The target is a protein-tyrosine-phosphatase from Robertkochia marina.

Target sequence: MQQNILFICTGNYYRSRFAEIMFNHLTNHVDHGVTSFSRGLQLWSGNKGPLSKHTMTYMEQKGIDITEHLRLPLSLSLRDLKEATRVIAMDRKEHFVLMQEKYPEWAERIEYWSFEDDYIKDPALVLPALEKEVVKLVEAIKLPYFQPADK

Starting minibinder: QSFRALTKEEVRAARFRVFMERLPELIQRFQQGGGDGDINSKRFRDALDKLVQRYFPFDDEEEEERMERRVERMIRQLQQ

Here is the predicted structure of the unmutated complex.
């Protein structure tokens, strides 16, 4: 089963990078054609360096090597949307209007989570919840053959 | 639900609506003392600047100044 998950946030610096890195770590991105990538709707020059310190610190505490993930934020394109099998934006309240602006045909078709940016909600609360949601996604994808016994 | 592209006016209105939903939440976070400081702190000013720039990426300095004055008035009203 082929899965190519696209995670979206505004800057492609913090939340969507977290989701991508955690997803790819949990799936080891080699078996069953499962992978993820991430993009931003509105990149911001005020984001210093390739990756948020909130994400880097969390991954380091989990023992996840971040050196291979150090790359600059990347803008979302129509090609990305067409290539992904699932598209998940990190925060409906924040991202729905940006999707309506740039990709109106997609704004109602993609999935939205509810993980606020660092100036709204403390990353110490957001990131453990986001990890849990990524774990649920991975488990749902990796266990497609579990069926009720009565079938 | 319509898939047509929004006009510039519709985009501005939608961005403003989201901003108005978020501004009270930001103010409440700093007033309730979640360990982040108060509304006069540098941390609040930085957070407010990020919120404004996210929804109002201005190319025009006059428009930016008008929006900044409007936001300051809204903050004072929300503190009453």
């Amino acid at each position: 089963m082929q899965q190519n998950i696209l995670f979206i946030c505004t800057g492609n610096y913090y939340r969507s990078r977290f989701a991508e890195i955690m997803f790819n770590h949990l799936t080891n991105h080699v078996d069953h054609g499962v992978t993820s990538f991430s993009r931003g709707l509105q990149l911001w020059s005020g984001n210093k360096g390739p990756l948020s310190k909130h994400t880097m610190t969390y991954m380091e505490q989990k023992g996840i090597d971040i050196t291979e993930h150090l790359r600059l934020p990347l803008s979302l394109s129509l090609r990305d949307l067409k290539e992904a099998t699932r598209v998940i934006a990190m925060d409906r309240k924040e991202h729905f209007v940006l999707m309506q602006e740039k990709y109106p045909e997609w704004a109602e078709r993609i999935e939205y989570w509810s993980f606020e940016d660092d100036y709204i909600k403390d990353p110490a609360l957001v990131l453990p919840a986001l990890e849990k949601e990524v774990v649920k996604l991975v488990e749902a994808i990796k266990l497609p053959y579990f069926q009720p016994a009565d079938k | 639900q319509s898939f047509r592209a929004l006009t510039k006016e519709e985009v501005r209105a939608a961005r403003f609506r989201v901003f108005m939903e978020r501004l009270p939440e930001l103010i409440q976070r700093f007033q309730q003392g979640g360990g982040d400081g108060d509304i006069n702190s540098k941390r609040f000013r930085d957070a407010l600047d990020k919120l404004v720039q996210r929804y109002f990426p201005f190319d025009d300095e006059e428009e930016e100044e008008r929006m900044e004055r409007r936001v300051e008035r809204m903050i004072r009203q929300l503190q009453q």

All structures and changes in binding described here were predicted by computation, and none was checked by experiment.

## Variant 1: the N-terminus

Gln1→Met replaced a binder residue that had no lasting contact with the target. Of the two, the starting design and the variant, the better predicted binder was the variant, which became the reference for the next comparison. Met1 formed no lasting contact either, so the contacts did not explain the gain.

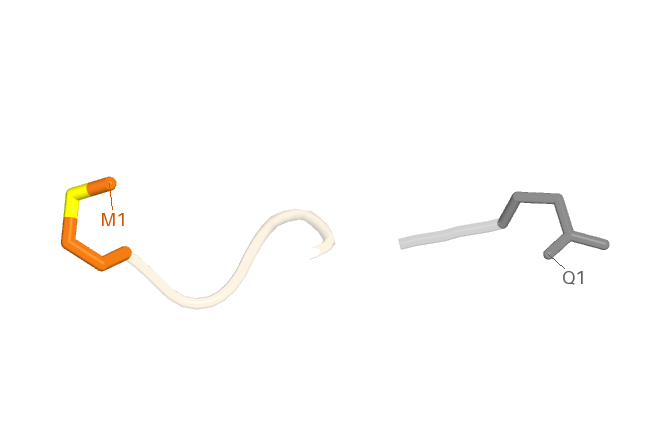
Gln1→Met, with the old binder laid onto the new pose and no target residue close enough to draw; close-ups show old side chains in gray, new ones in orange and target residues in blue. These views use one predicted model apiece and draw its polar contacts as dashes; the description keeps to bonds found in a majority of the models.

## Variant 2: positions 6, 21 and 50

Leu6→Tyr, Glu21→Val and Lys50→Leu came together. Leu6 had rested on target Gln100, and Glu21 had grazed target Lys93. Lys50 had lain against target Trp44 and Tyr119, forming salt bridges with Asp117 and Asp118.

The prediction was a large regression from the reference, and the variant could not be placed reliably on the target. Putting leucine beside the aspartates may have been costly, but no mutation was isolated.

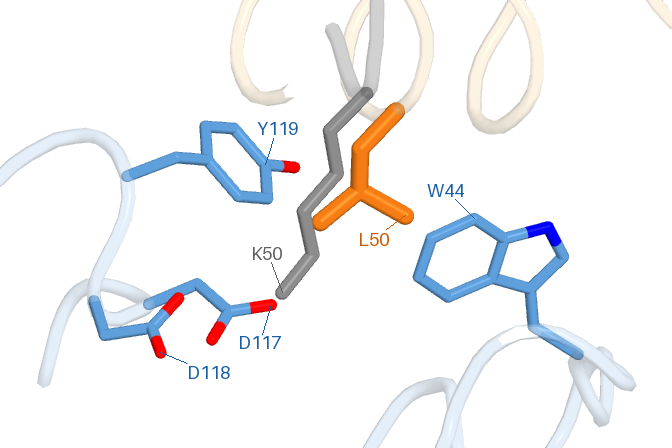
Lys50→Leu, with target Trp44, Asp117, Asp118 and Tyr119.

## Variant 3: position 25

Glu25→Lys reversed the charge of a first-helix residue that had formed a salt bridge with target Lys93. Relative to the reference, it greatly weakened the predicted association. No dependable pose emerged, probably because an attraction to Lys93 had become a repulsion.

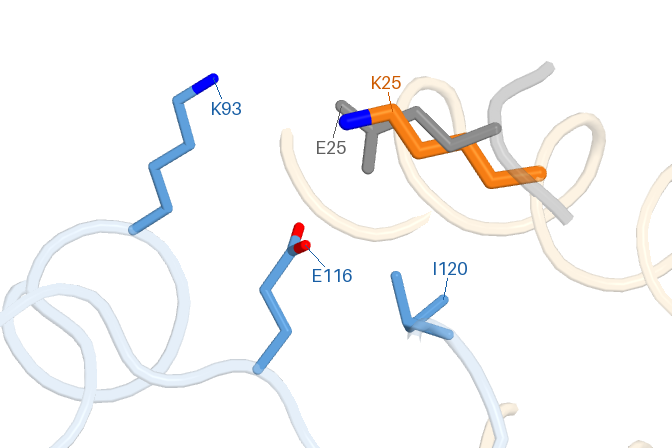
Glu25→Lys, with target Lys93, Glu116 and Ile120.

## Variant 4: position 54

Arg54→Tyr altered a well-connected residue in the second helix. The arginine had packed against target Thr10, Glu94 and Tyr119, formed salt bridges with Glu94 and Asp117, and hydrogen-bonded to Tyr119 and, through backbone, Gln42. It also lay near the like charge of target Arg15.

The model suggested that the mutation hindered recognition. Tyr54 kept the Thr10 and Glu94 packing and the Gln42 bond, but lost the salt bridges and Tyr119, while binder Glu21 paired with target Lys93. A rigid, neutral ring may have fitted this charged site poorly.

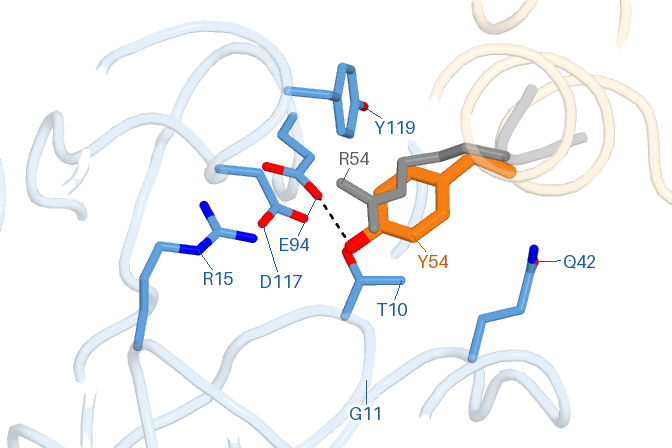
Arg54→Tyr, with target Thr10, Arg15, Gln42, Glu94, Asp117 and Tyr119.

## Variant 5: position 22

Arg22→Lys kept the charge of a residue that had formed a salt bridge with target Asp91 and leaned on Ile120 and the like-charged Lys93. The result was a large loss in predicted affinity. With no trustworthy pose to inspect, the cause stayed unclear, but positive charge alone was evidently not enough.

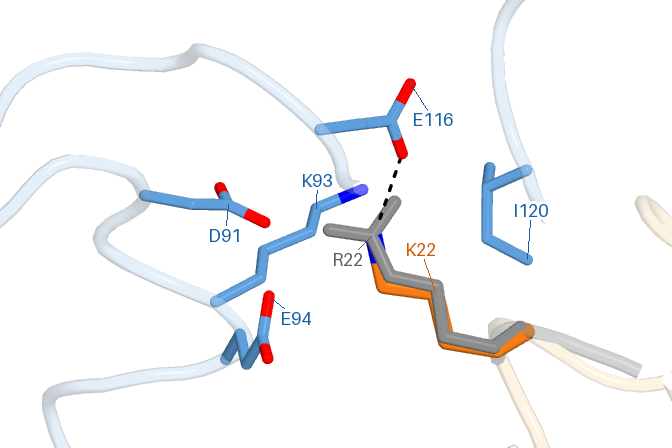
Arg22→Lys, with target Asp91, Lys93 and Ile120.

## Variant 6: position 54

Arg54→His replaced the arginine that linked target Glu94, Asp117 and Tyr119. Of the two designs, the reference was predicted to bind better. The variant's placement was uncertain; as with tyrosine, a largely neutral ring may have been an awkward occupant.

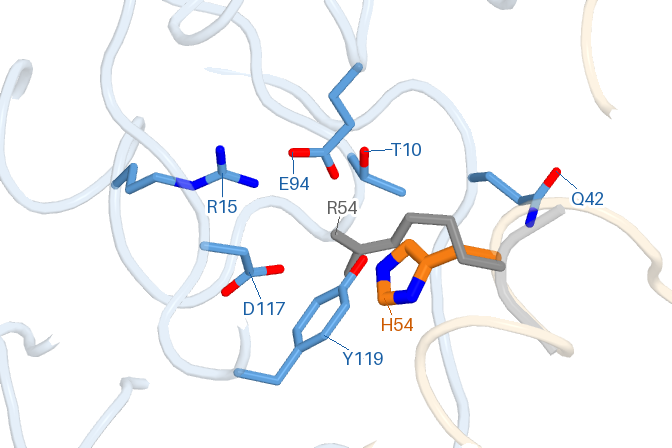
Arg54→His, with target Glu94, Asp117 and Tyr119.

## Variant 7: positions 5, 54 and 55

Ala5→Ile and Tyr55→Glu accompanied Arg54→Ile. Ala5 had only brushed target Pro104, and Tyr55 target Glu94 and Tyr119, while Arg54 had paired with Glu94 and Asp117.

This was a steep predicted regression, with no credible pose. Adding an acid near target Glu94 while removing the neighboring positive charge could have been responsible, though the effects were not separated.

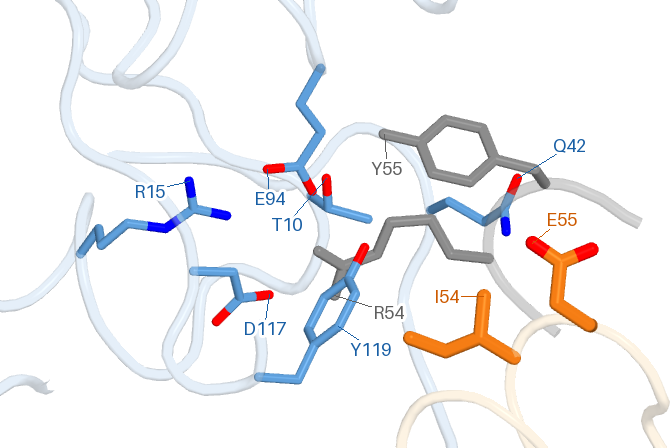
Arg54→Ile and Tyr55→Glu, with target Glu94, Asp117 and Tyr119.

## Variant 8: position 6

Leu6→Trp enlarged the residue in the binder's N-terminal loop that rested on target Gln100. It strengthened the predicted association and was carried forward.

Trp6 kept Gln100 and also reached target Phe96. Binder Arg4 gained a backbone hydrogen bond to Gln100, and binder Leu26 settled against target Tyr119. The broad indole probably covered more of the target's helix and steadied the loop.

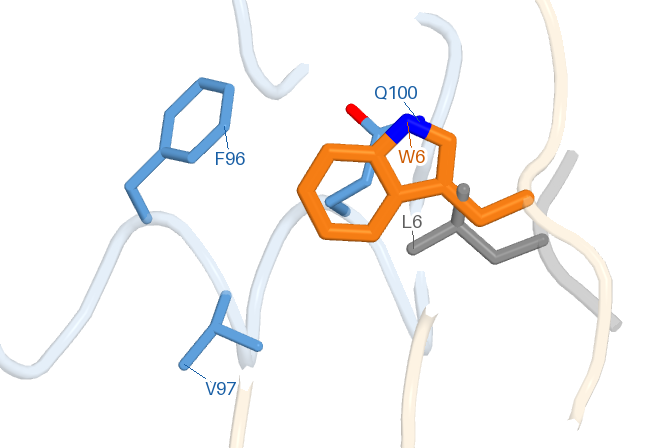
Leu6→Trp, with target Phe96, Val97 and Gln100.

## Variant 9: positions 3 and 29

Phe3→Tyr was paired with Arg29→Phe. Phe3 had touched target Glu105; Arg29 had lain on target Tyr119 and Ile120 and hydrogen-bonded to the Asp118 backbone. The model suggested enhanced recognition, and this variant became the reference.

Tyr3 contacted both Pro104 and Glu105, and Phe29 spread along the target loop from Tyr119 to Asp122. Binder Glu21, Glu25 and Gln53 gained contacts, while Val18 left target Lys93. Wider packing plausibly outweighed the lost hydrogen bond, but neither mutation could be credited alone.

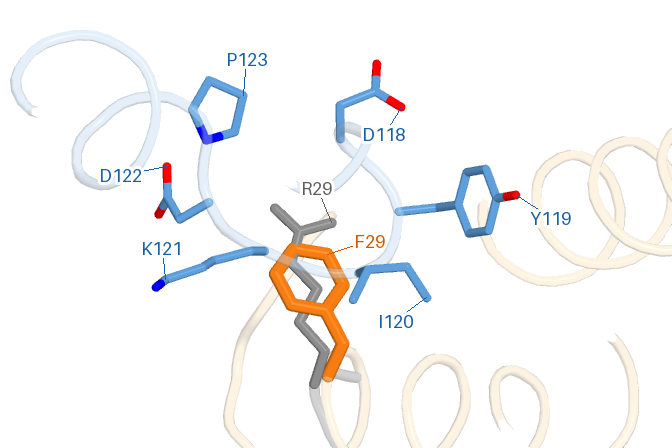
Arg29→Phe, with target Asp118, Tyr119, Ile120, Lys121 and Asp122.

## Variant 10: position 18

Val18→Ala shortened a side chain that sat against target Val97. The variant showed a loss in predicted affinity. Ala18 only skimmed target Lys93 and Val97, and binder Tyr55 lost its hold on target Glu94. A methyl group was probably too small to fill the space between the helices.

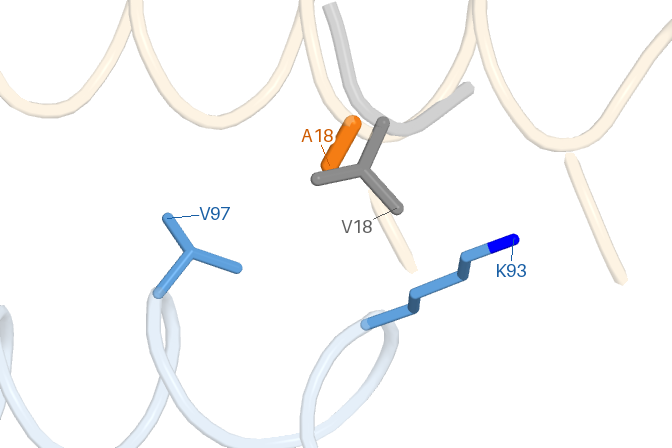
Val18→Ala, with target Lys93 and Val97.

## Variant 11: position 54

Arg54→Gly removed the side chain that engaged target Thr10, Glu94, Asp117 and Tyr119. Neither design was clearly the better predicted binder, so the reference stayed.

Gly54 made only glancing contact with target Gln42 and Leu98, but binder Asp46, Asp49 and Gln53 picked up target Trp44, perhaps compensating. The arginine's salt bridges thus appeared dispensable here, suggesting that the earlier rings had suffered from poor fit more than lost charge.

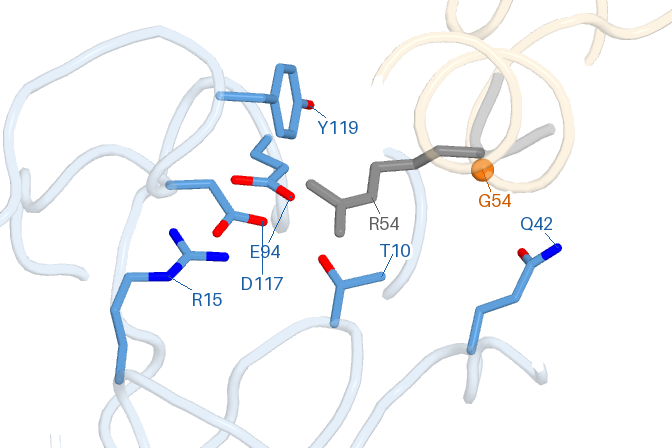
Arg54→Gly, with target Thr10, Glu94, Asp117 and Tyr119.

## Variant 12: positions 22, 50 and 55

Arg22→Asn, Lys50→Trp and Tyr55→Leu were combined. Arg22 had paired with target Asp91, and Lys50 with target Asp117 and Asp118. Tyr55 had packed against target Glu94 and Val97 and hydrogen-bonded to the Glu94 backbone.

The computed outcome was a severe regression, and the binding mode was unresolved. As in variant 2, a hydrophobic residue had replaced Lys50, which made that change a suspect without isolating it.

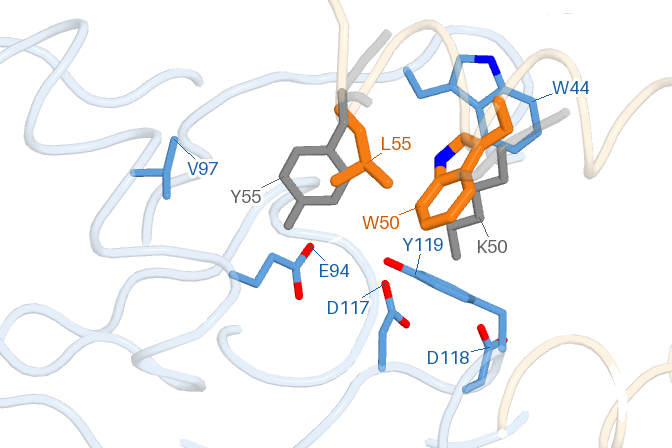
Lys50→Trp and Tyr55→Leu, with target Trp44, Glu94, Val97, Asp117, Asp118 and Tyr119.

## Variant 13: position 22

Arg22→Met removed the charge that sat between target Asp91 and Lys93, beside Ile120. The predicted association was essentially unaltered, and the mutation was not kept.

Met22 nestled against target Tyr119 and Ile120, and binder Tyr55 reached target Leu98. Binder Glu21 lost target Lys93, and Arg54 no longer packed against target Glu94. New nonpolar contact and relief from Lys93 repulsion may have offset the lost salt bridges.

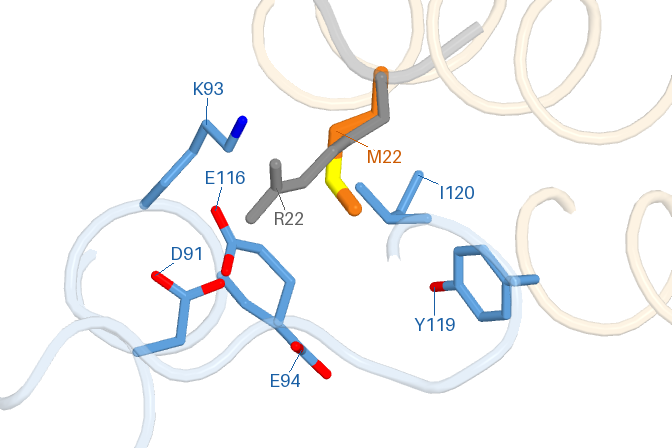
Arg22→Met, with target Asp91, Lys93, Tyr119 and Ile120.

## Variant 14: position 21

Glu21→Leu replaced a residue that by now lay against target Lys93 and formed a salt bridge with it. The model suggested that this hindered recognition. Leu21 found no stable partner, so the ion pair was probably lost with nothing in return.

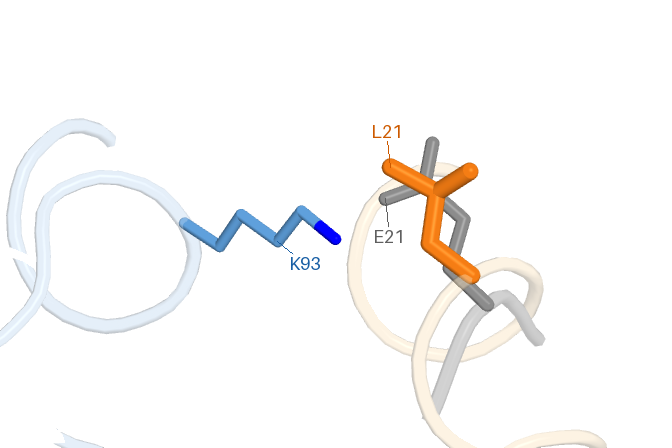
Glu21→Leu, with target Lys93.

## Variant 15: positions 15 and 22

Arg15→Asn came with Arg22→Tyr. Binder Arg15 had hydrogen-bonded to target Gln42 and paired with Glu101, while Arg22 had paired with target Asp91. Predicted affinity fell sharply, and no reliable complex was obtained. Since position 22 had tolerated a neutral residue, the lost Glu101 pairing or the tyrosine's bulk seemed likelier causes.

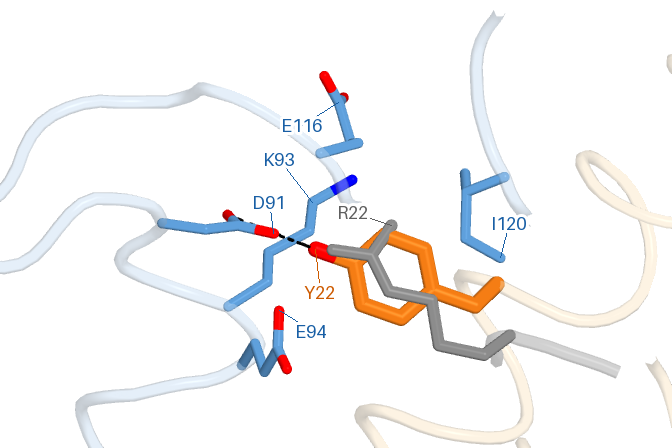
Arg22→Tyr, with target Asp91, Lys93 and Ile120.

## Variant 16: positions 5, 15 and 53

Ala5→Ile, Arg15→Lys and Gln53→His were made together. Ala5 had rested on target Pro104, binder Arg15 had engaged target Gln42 and Glu101, and Gln53 had made a backbone hydrogen bond with Gln42. The better predicted binder was the variant, which became the reference.

Ile5 and His53 kept their predecessors' contacts. Lys15 gave up Gln42 but retained the Glu101 salt bridge and added packing against target Val97. Binder Tyr55 shifted its packing from target Glu94 to Leu98. Extra nonpolar contact may have helped, though each mutation's share was unknown.

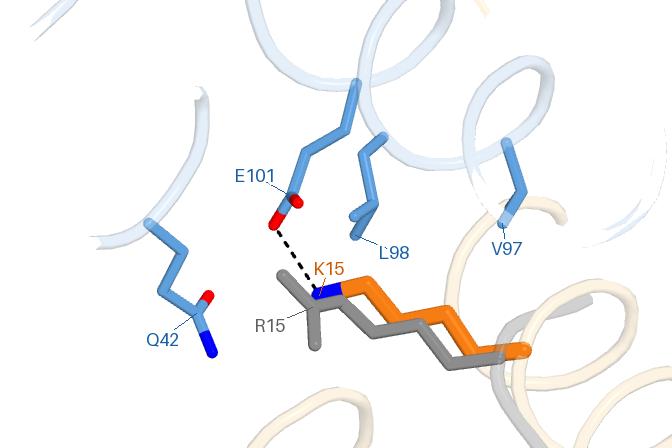
Arg15→Lys, with target Gln42, Val97, Leu98 and Glu101.

## Variant 17: position 12

Arg12→Lys changed a binder residue with no persistent target contact. The prediction showed no appreciable change, and the reference was retained. Lys12 also stayed clear of the target, as might be expected of a conservative swap outside the interface.

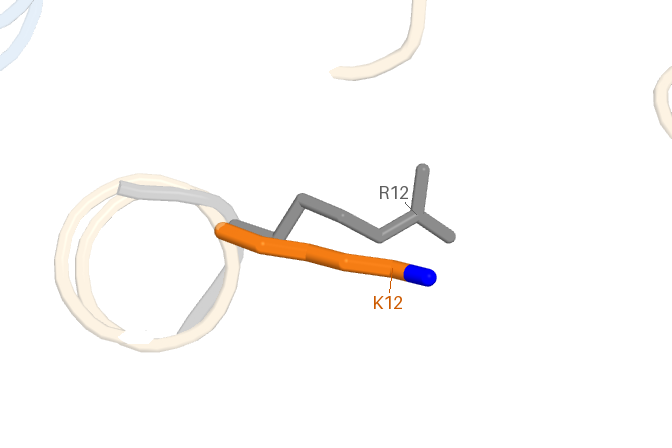
Arg12→Lys, with no target residue close enough to draw.

## Variant 18: positions 22 and 54

Arg22→Asn and Arg54→Lys replaced the arginines paired, respectively, with target Asp91 and with target Glu94 and Asp117. Together they left the predicted association about the same and were not adopted.

Asn22 touched only target Ile120, whereas Lys54 preserved most of the arginine's contacts, including its salt bridges. Binder His53 and Pro57 gained contacts with target Leu43 and Gln42, respectively. Binder Ala14 and Glu21 lost theirs, and Glu25 approached the like-charged target Glu116. These shifts may have roughly cancelled.

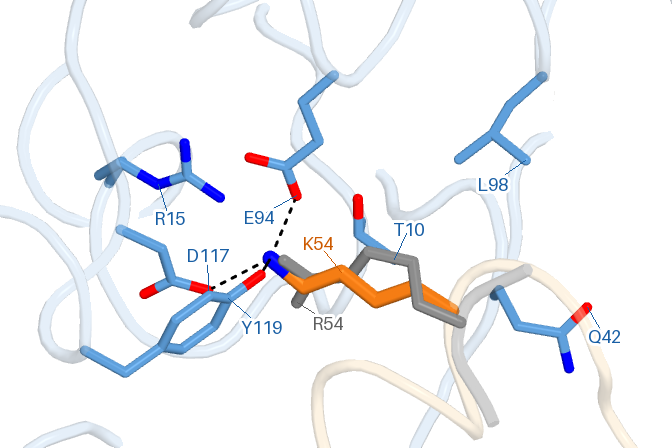
Arg54→Lys, with target Thr10, Glu94, Asp117 and Tyr119.

## The final design

Variant 16 was the best overall, with a confidently modelled interface and far better predicted binding than the start. It carried Gln1→Met, Phe3→Tyr, Ala5→Ile, Leu6→Trp, Arg15→Lys, Arg29→Phe and Gln53→His. In this complex, Met1 lay against target Arg109.

Final sequence: MSYRIWTKEEVRAAKFRVFMERLPELIQFFQQGGGDGDINSKRFRDALDKLVHRYFPFDDEEEEERMERRVERMIRQLQQ

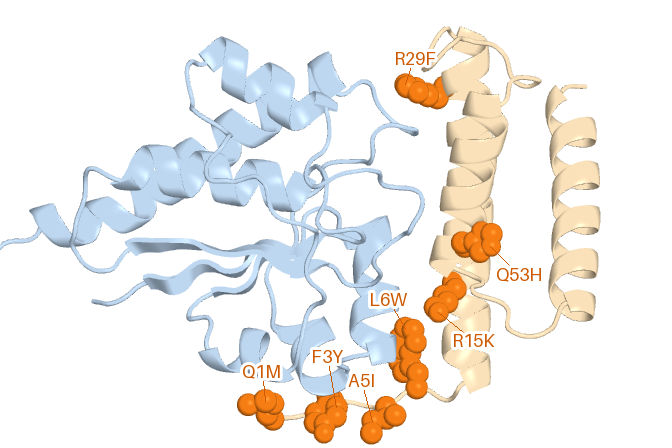
The final complex, with the target in pale blue, the binder in pale orange and side chains that differ from the start as orange spheres.

## What this target wants

The predictions favored large side chains at both ends of the interface. Binder Trp6 on target Phe96 and Gln100 was the clearest single case. Tyr3 and Ile5 at target Pro104, and Phe29 along target Tyr119 to Asp122, were favored within combinations. Between them, binder position 18 did better with valine than alanine against target Val97.

They also favored complementary charges: binder Glu21 and Glu25 beside target Lys93 and, on evidence from combined mutations only, a base at position 15 for target Glu101 and Lys50 for target Asp117 and Asp118. Binder Tyr55, near target Glu94, was replaced only in combinations that fared badly.

Arginine was never bettered at binder positions 22 and 54, yet neither salt-bridging residue appeared essential. Methionine at 22, glycine at 54 and the Asn22/Lys54 pair were each tolerated. The predictions argued against lysine at 22 or 25, leucine at 21, rings at 54 and, less certainly, hydrophobic residues at 50.